Designing a small helical binder for a Hyphomicrobiales globin

The target, a globin domain-containing protein from Hyphomicrobiales: MTEDDIALVRESFAQLNRRRTETAVLFYGRLFEIAPETRALFKDDLAIQRAALMEFLAVVMATLRDPRGLKILLRKLGRSHRGYGVADRHYDQVGEALLWTLRTSLGEGFGPQMERVWTTLYAEIASTMMTADLEA

The starting binder, 67 residues long: DEELRAQARAAYARLRALDDPAIRELLEVFSEGAIVLLLRVFPDEDVDEVVRRYARDYYESFERARR

The site is mostly helical. On the target, Phe13, Ala58, Val59 and Ala62 form a nonpolar surface that continues toward Ile72, Leu73 and Leu77, with Arg10, Glu11, Glu55, Arg65 and Asp66 supplying charge around it. The binder meets it with helices 2, 3 and 4 and the adjoining loops. All structures and binding outcomes here are computed, not measured. Each variant is made from the incumbent, the best design so far, and compared with it.

1. The first variant combines S31E, F42Y and R64I. In the binder, loop residue Ser31 hydrogen-bonds to target Glu55, loop residue Phe42 rests on target Gly69, and Arg64 of helix 4 pairs with target Glu3. Predicted binding is much weaker. Glu31 turns to a salt bridge with target Arg20, Tyr42 only grazes Gly69, and Ile64 finds no lasting partner. An acid may be unwelcome near Glu55, but the swaps cannot be separated.

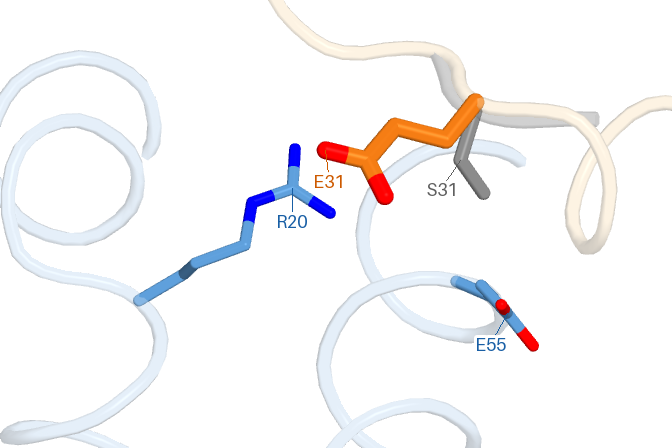
S31E near target Arg20 and Glu55, with the old side chain in gray, the new one in orange and target residues in blue. In every panel, a dashed line is a polar contact in that particular model; the description keeps to bonds found in a majority of the models.

2. E28D shortens an acid on helix 2 whose backbone hydrogen-bonds to target Asn17. The variant scores level with the incumbent, which stays. Asp28 keeps the bond, as expected of a main-chain contact.

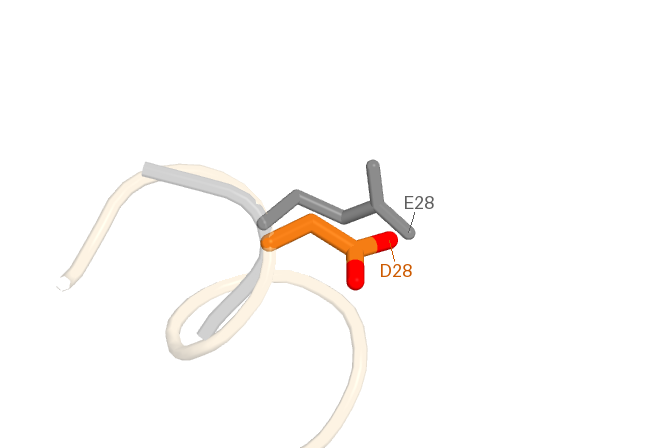
E28D, with no target residue close enough to be drawn.

3. A34H puts an imidazole on helix 3, where alanine just brushes target Glu55 and Val59. The swap is predicted to destabilize the complex severely. No reliable binding mode emerges, perhaps because the gap is too narrow for a ring.

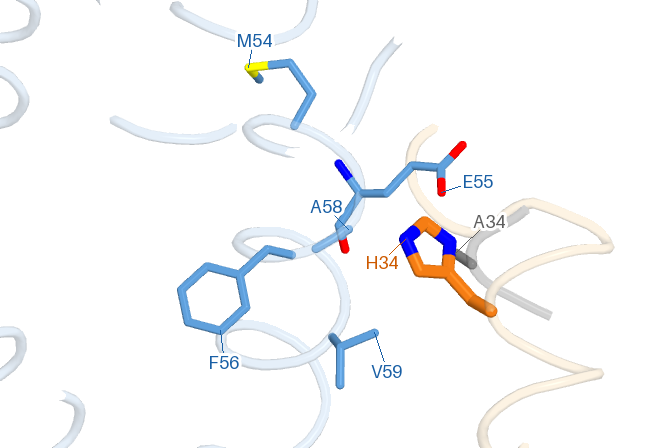
A34H beside target Met54, Glu55, Phe56, Ala58 and Val59.

4. Next come L26F, V41L and Y54R. Leu26 on helix 2 lies at the edge of target Ala62, and Val41 on helix 3 sits against target Ile72 and Leu73. Tyr54 on helix 4 covers target Ala62, Thr63 and Asp66, hydrogen-bonding to the last. This variant scores below the incumbent. Phe26 settles onto Ala62, Leu41 exchanges Ile72 for target Lys76 and Leu77, and Arg54 makes a salt bridge to Asp66 but leaves Thr63. Binder Ser31 also loses its hydrogen bond. The new contacts apparently do not repay the lost ones.

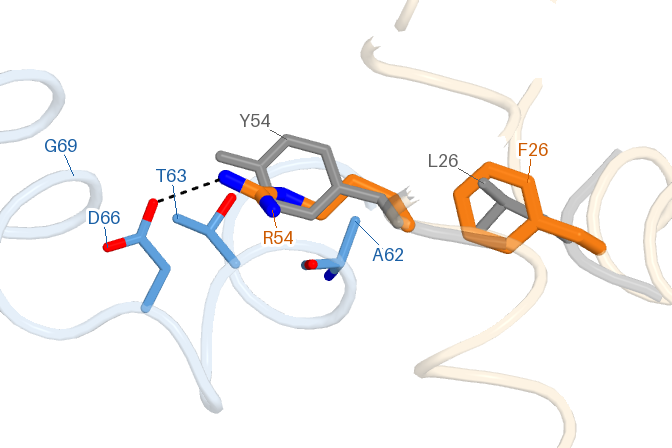
Y54R and L26F with target Ala62, Thr63, Asp66 and Gly69.

5. S61T, R64N and R67K alter the binder's C-terminal end. Ser61 touches target Ala7 and hydrogen-bonds to target Arg10 and Arg65, Arg64 pairs with target Glu3, and Arg67 has no regular partner. Predicted binding is essentially unchanged, and the swaps are dropped. Thr61 preserves the hydroxyl's bonds and leans on Arg10, while Asn64 and Lys67 stay free of the target. The Glu3 salt bridge therefore looks dispensable.

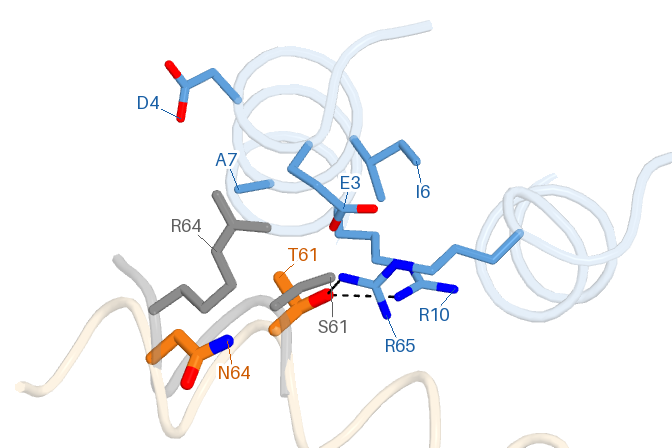
S61T and R64N with target Glu3, Ala7, Arg10 and Arg65.

6. V29A, D57N and R64Q come together. Val29 on helix 2 nestles among target Phe13, Ala14, Asn17 and Ala58; Asp57 on helix 4 forms salt bridges with target Arg10 and Arg65; Arg64 reaches target Glu3. The variant scores far below the incumbent. Ala29 only skims its neighbors, Asn57 still hydrogen-bonds to Arg10 but has no charge to offer, and Gln64 disengages. Since variant 5 tolerates losing Arg64, the likelier costs are the underfilled space at 29 and the missing acid at 57.

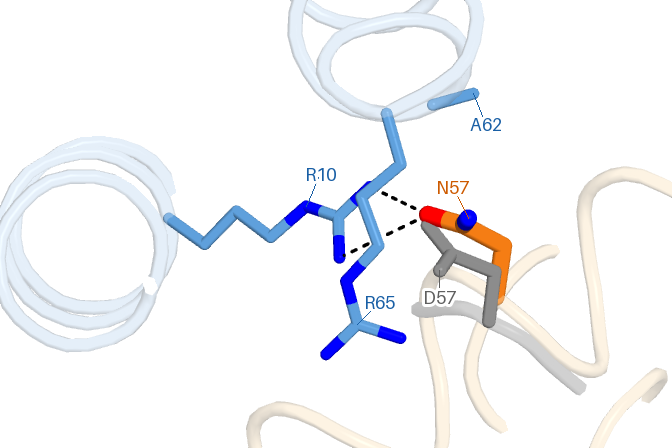
D57N with target Arg10, Ala62 and Arg65.

7. Y58K replaces a helix 4 ring that lies against target Arg10. Predicted binding becomes far weaker, and the binder cannot be placed with confidence. Lysine probably removes a broad packing surface while bringing positive charge up to an arginine.

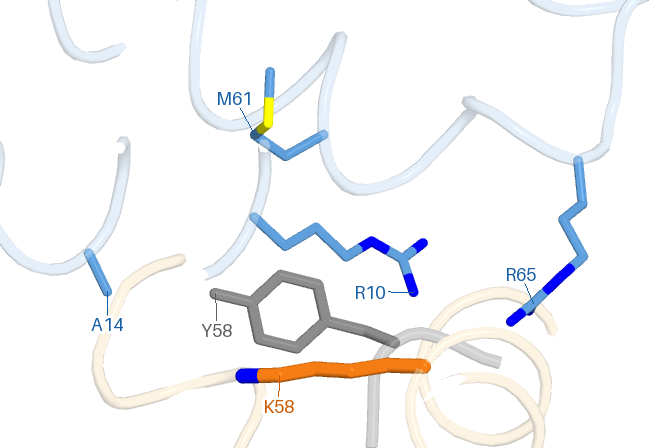
Y58K near target Arg10, Ala14, Met61 and Arg65.

8. V29L enlarges the side chain lodged among target Phe13, Ala14, Asn17 and Ala58. The complex is predicted to be about as stable as before, so valine stays. Leucine keeps all those neighbors except Ala14. Elsewhere, binder Ala65 meets target Glu11 and binder Phe62 leaves target Arg10. Position 29 seems to have room for a larger aliphatic group.

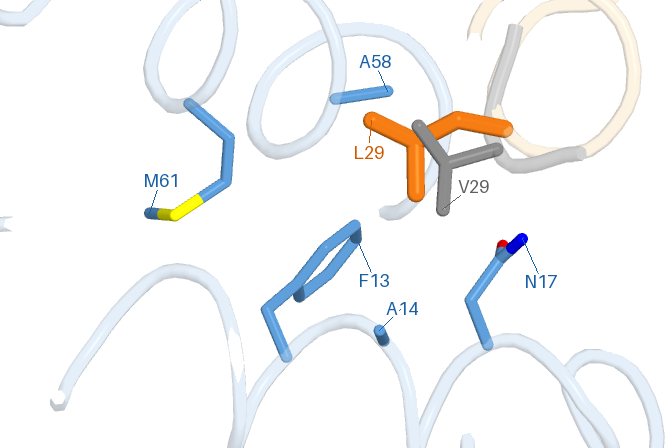
V29L among target Phe13, Ala14, Asn17, Ala58 and Met61.

9. This variant carries E28K, V41I and D57Y. The original residues provide, respectively, the backbone bond to target Asn17, packing against target Ile72 and Leu73, and salt bridges to target Arg10 and Arg65. Together the swaps are predicted to destabilize the complex greatly. There is no trustworthy arrangement to inspect. Losing the acid at 57 is a plausible cause, though it is not isolated.

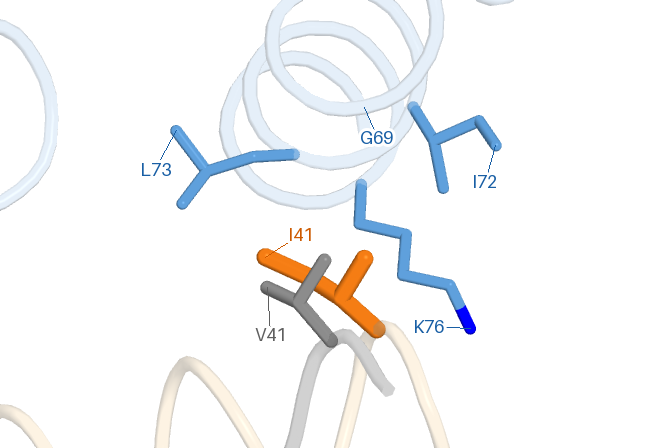
V41I with target Gly69, Ile72, Leu73 and Lys76.

10. Y58R again replaces the tyrosine lying on target Arg10. It scores far below the incumbent. Arg58 makes only glancing contact with Arg10 and target Ala14, and binder Tyr54 loses its packing against target Asp66. As with lysine, lost ring packing and charge repulsion could both contribute.

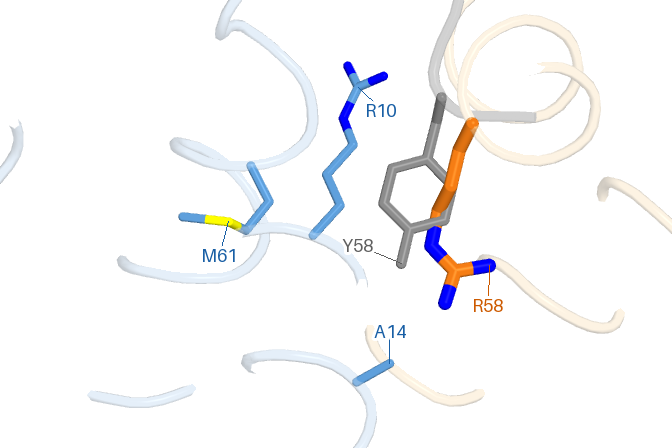
Y58R with target Arg10, Ala14 and Met61.

11. D57W, on its own, exchanges the acid between target Arg10 and Arg65 for an indole. Predicted binding is drastically weaker, with no dependable placement of the binder. Tryptophan cannot balance the arginines' charge, and its bulk may crowd them too.

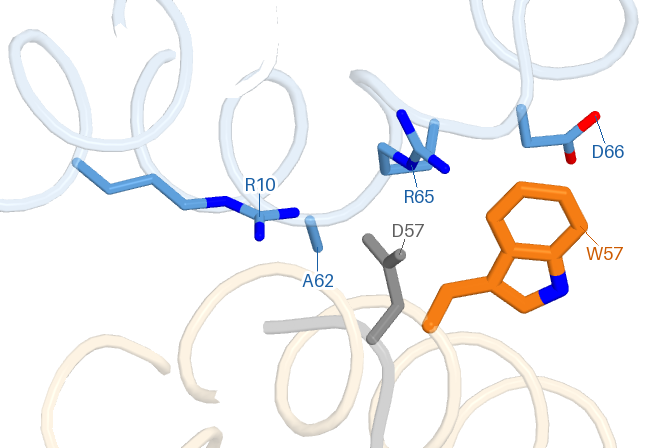
D57W beside target Arg10, Ala62, Arg65 and Asp66.

12. V41H introduces a polar ring where valine meets target Ile72 and Leu73. The swap is predicted to destabilize the complex. His41 keeps Leu73 and adds packing and a backbone hydrogen bond with target Lys76, but gives up Ile72, as Leu41 does in variant 4. Compact, nonpolar valine may simply fit this spot better.

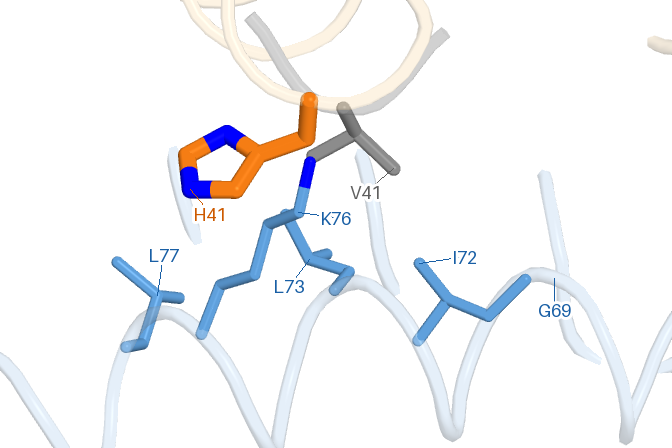
V41H with target Gly69, Ile72, Leu73, Lys76 and Leu77.

13. F62I changes a helix 4 ring lying across target Arg10 and Glu11. Predicted binding is stronger, and this variant becomes the incumbent. Ile62 holds on to Arg10, while binder Arg66 gains a salt bridge with Glu11, despite nearing target Arg18. Binder Arg64 also moves away from the like charge of target Arg65. The smaller side chain may let the end of the helix settle into better charge pairing.

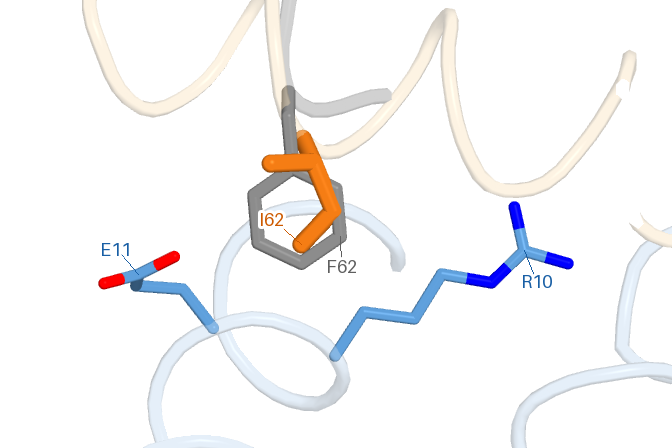
F62I with target Arg10 and Glu11.

14. S31N substitutes an amide for the loop hydroxyl that bonds to target Glu55. The variant scores about even with the incumbent and is not kept. Asn31 retains the hydrogen bond and adds some packing against Glu55, so either neutral donor seems adequate.

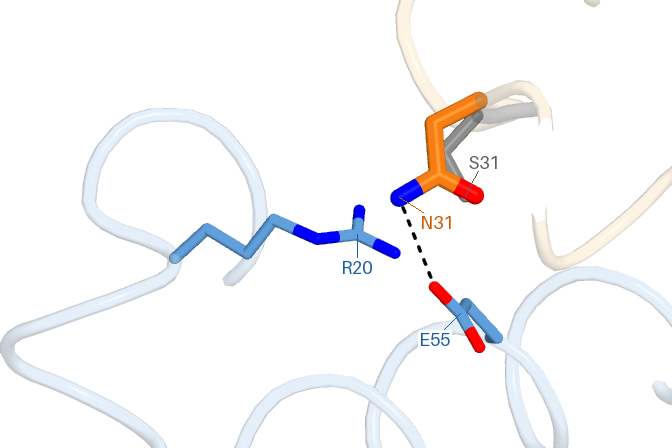
S31N near target Arg20 and Glu55.

15. L37D, Y54M and D57W are combined. Leu37 on helix 3 contacts target Val59 and Leu73, Tyr54 spans target Ala62, Thr63 and Asp66, and Asp57 pairs with target Arg10 and Arg65. The variant falls far below the incumbent in predicted binding. The binder docks differently: Asp37 now takes the two arginines, Met54 meets target Ala58 and Val59, and Trp57 lies among target Ala52, Glu55, Phe56, Val59 and Leu77. The shift suggests that the arginines attract an acid wherever it is offered, while nonpolar groups seek the Val59 surface.

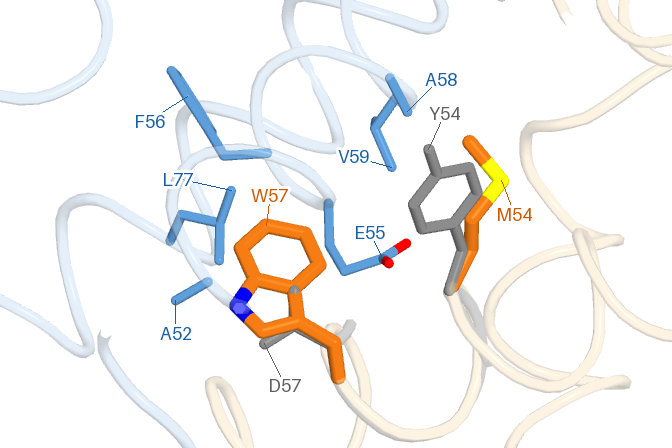
D57W and Y54M, with the old binder laid onto the new pose, among target Ala52, Glu55, Phe56, Ala58, Val59 and Leu77.

16. V29I, F30L and S61D touch two parts of the site. Val29 contacts target Phe13, Ala14 and Asn17, loop residue Phe30 covers target Ala58, Val59 and Ala62, and Ser61 hydrogen-bonds to target Arg10. The set is predicted to stabilize the complex, and all three swaps enter the incumbent. Ile29 trades Ala14 for Ala58, Leu30 keeps the ring's partners, and Asp61 forms salt bridges with Arg10 and target Arg65, the latter taken over from binder Asp57. Binder Leu26, Ala34 and Leu38 now pack against target Ala62, Glu55 and Val59, respectively. Closer nonpolar packing and the added acid could each help, and no single swap can be credited.

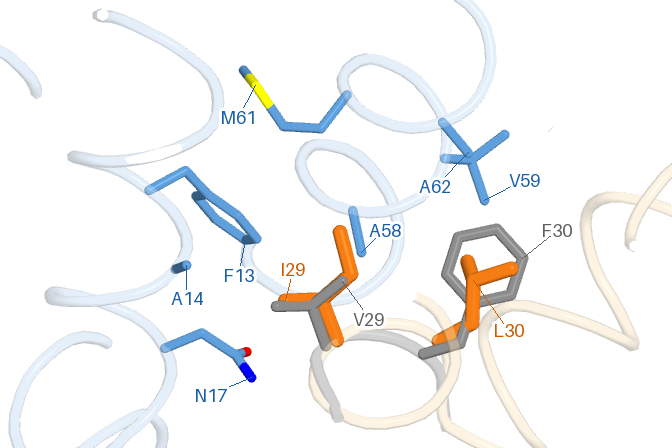
V29I and F30L with target Phe13, Ala14, Asn17, Ala58, Val59, Met61 and Ala62.

17. L30K, V41I and Y54F follow. Leu30 lies on target Ala58, Val59 and Ala62. Val41 now contacts target Ile72, Leu73 and Lys76, with a backbone bond to the lysine, and Tyr54 still hydrogen-bonds to target Asp66. Predicted binding is very much weaker, and the binder's position becomes uncertain. Lysine on a nonpolar patch is the obvious suspect, but the lost hydroxyl may matter, as may Ile41, which also appears in variant 9.

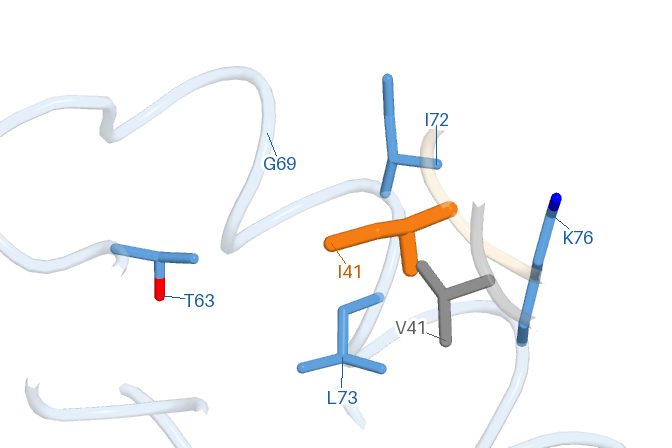
V41I beside target Thr63, Gly69, Ile72, Leu73 and Lys76.

18. D57E lengthens the acid that pairs with target Arg10 and rests against target Arg65. Predicted binding hardly moves, and aspartate stays. Glu57 forms salt bridges with both arginines but loses the backbone bond to Arg10. Keeping the charge seems more important than the exact reach.

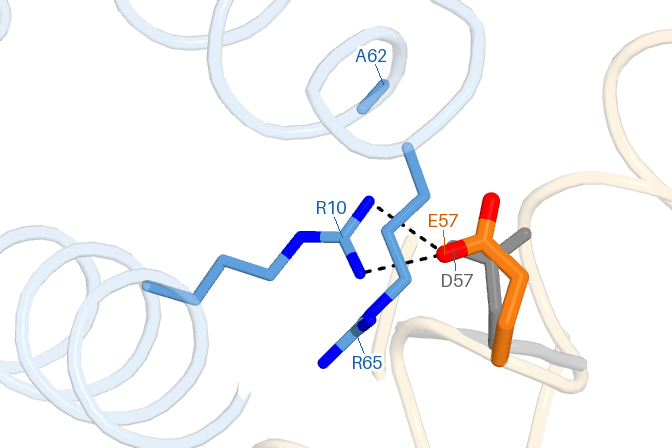
D57E with target Arg10, Ala62 and Arg65.

The best design is variant 16, which carries V29I, F30L, S61D and F62I. It has a confidently modelled interface and is predicted to bind far more strongly than the starting binder.

Its sequence: DEELRAQARAAYARLRALDDPAIRELLEILSEGAIVLLLRVFPDEDVDEVVRRYARDYYEDIERARR

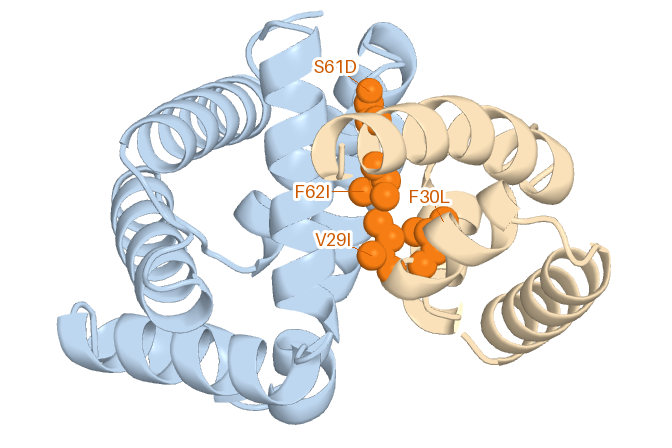
The whole final complex, with the target in pale blue, the binder in pale orange and side chains that differ from the start as orange spheres.

The predictions favor a binder that answers target Arg10 and Arg65 with acids: aspartate or glutamate at binder position 57 and, in the best design, aspartate at 61. Beside them, Tyr58 and Ile62 pack against Arg10, and binder Arg66 pairs with target Glu11. For the nonpolar surface from target Phe13 to Leu77, they favor medium-sized aliphatic side chains at binder positions 29, 30, 37 and 38, alanine at 34 and valine at 41. Binder Tyr54 supplies a ring for target Ala62 and Thr63 and a hydroxyl for target Asp66, although it is never changed alone. Binder position 31 accepts serine or asparagine, 28 takes either acid, and 64 appears not to need its charge.

The clearest things to avoid, by prediction, are a positive charge at binder position 58, a bulky uncharged residue at 57, and histidine at 34 or 41. Combined swaps also argue, less firmly, against alanine at 29, lysine at 30, and an acid at 31 or 37.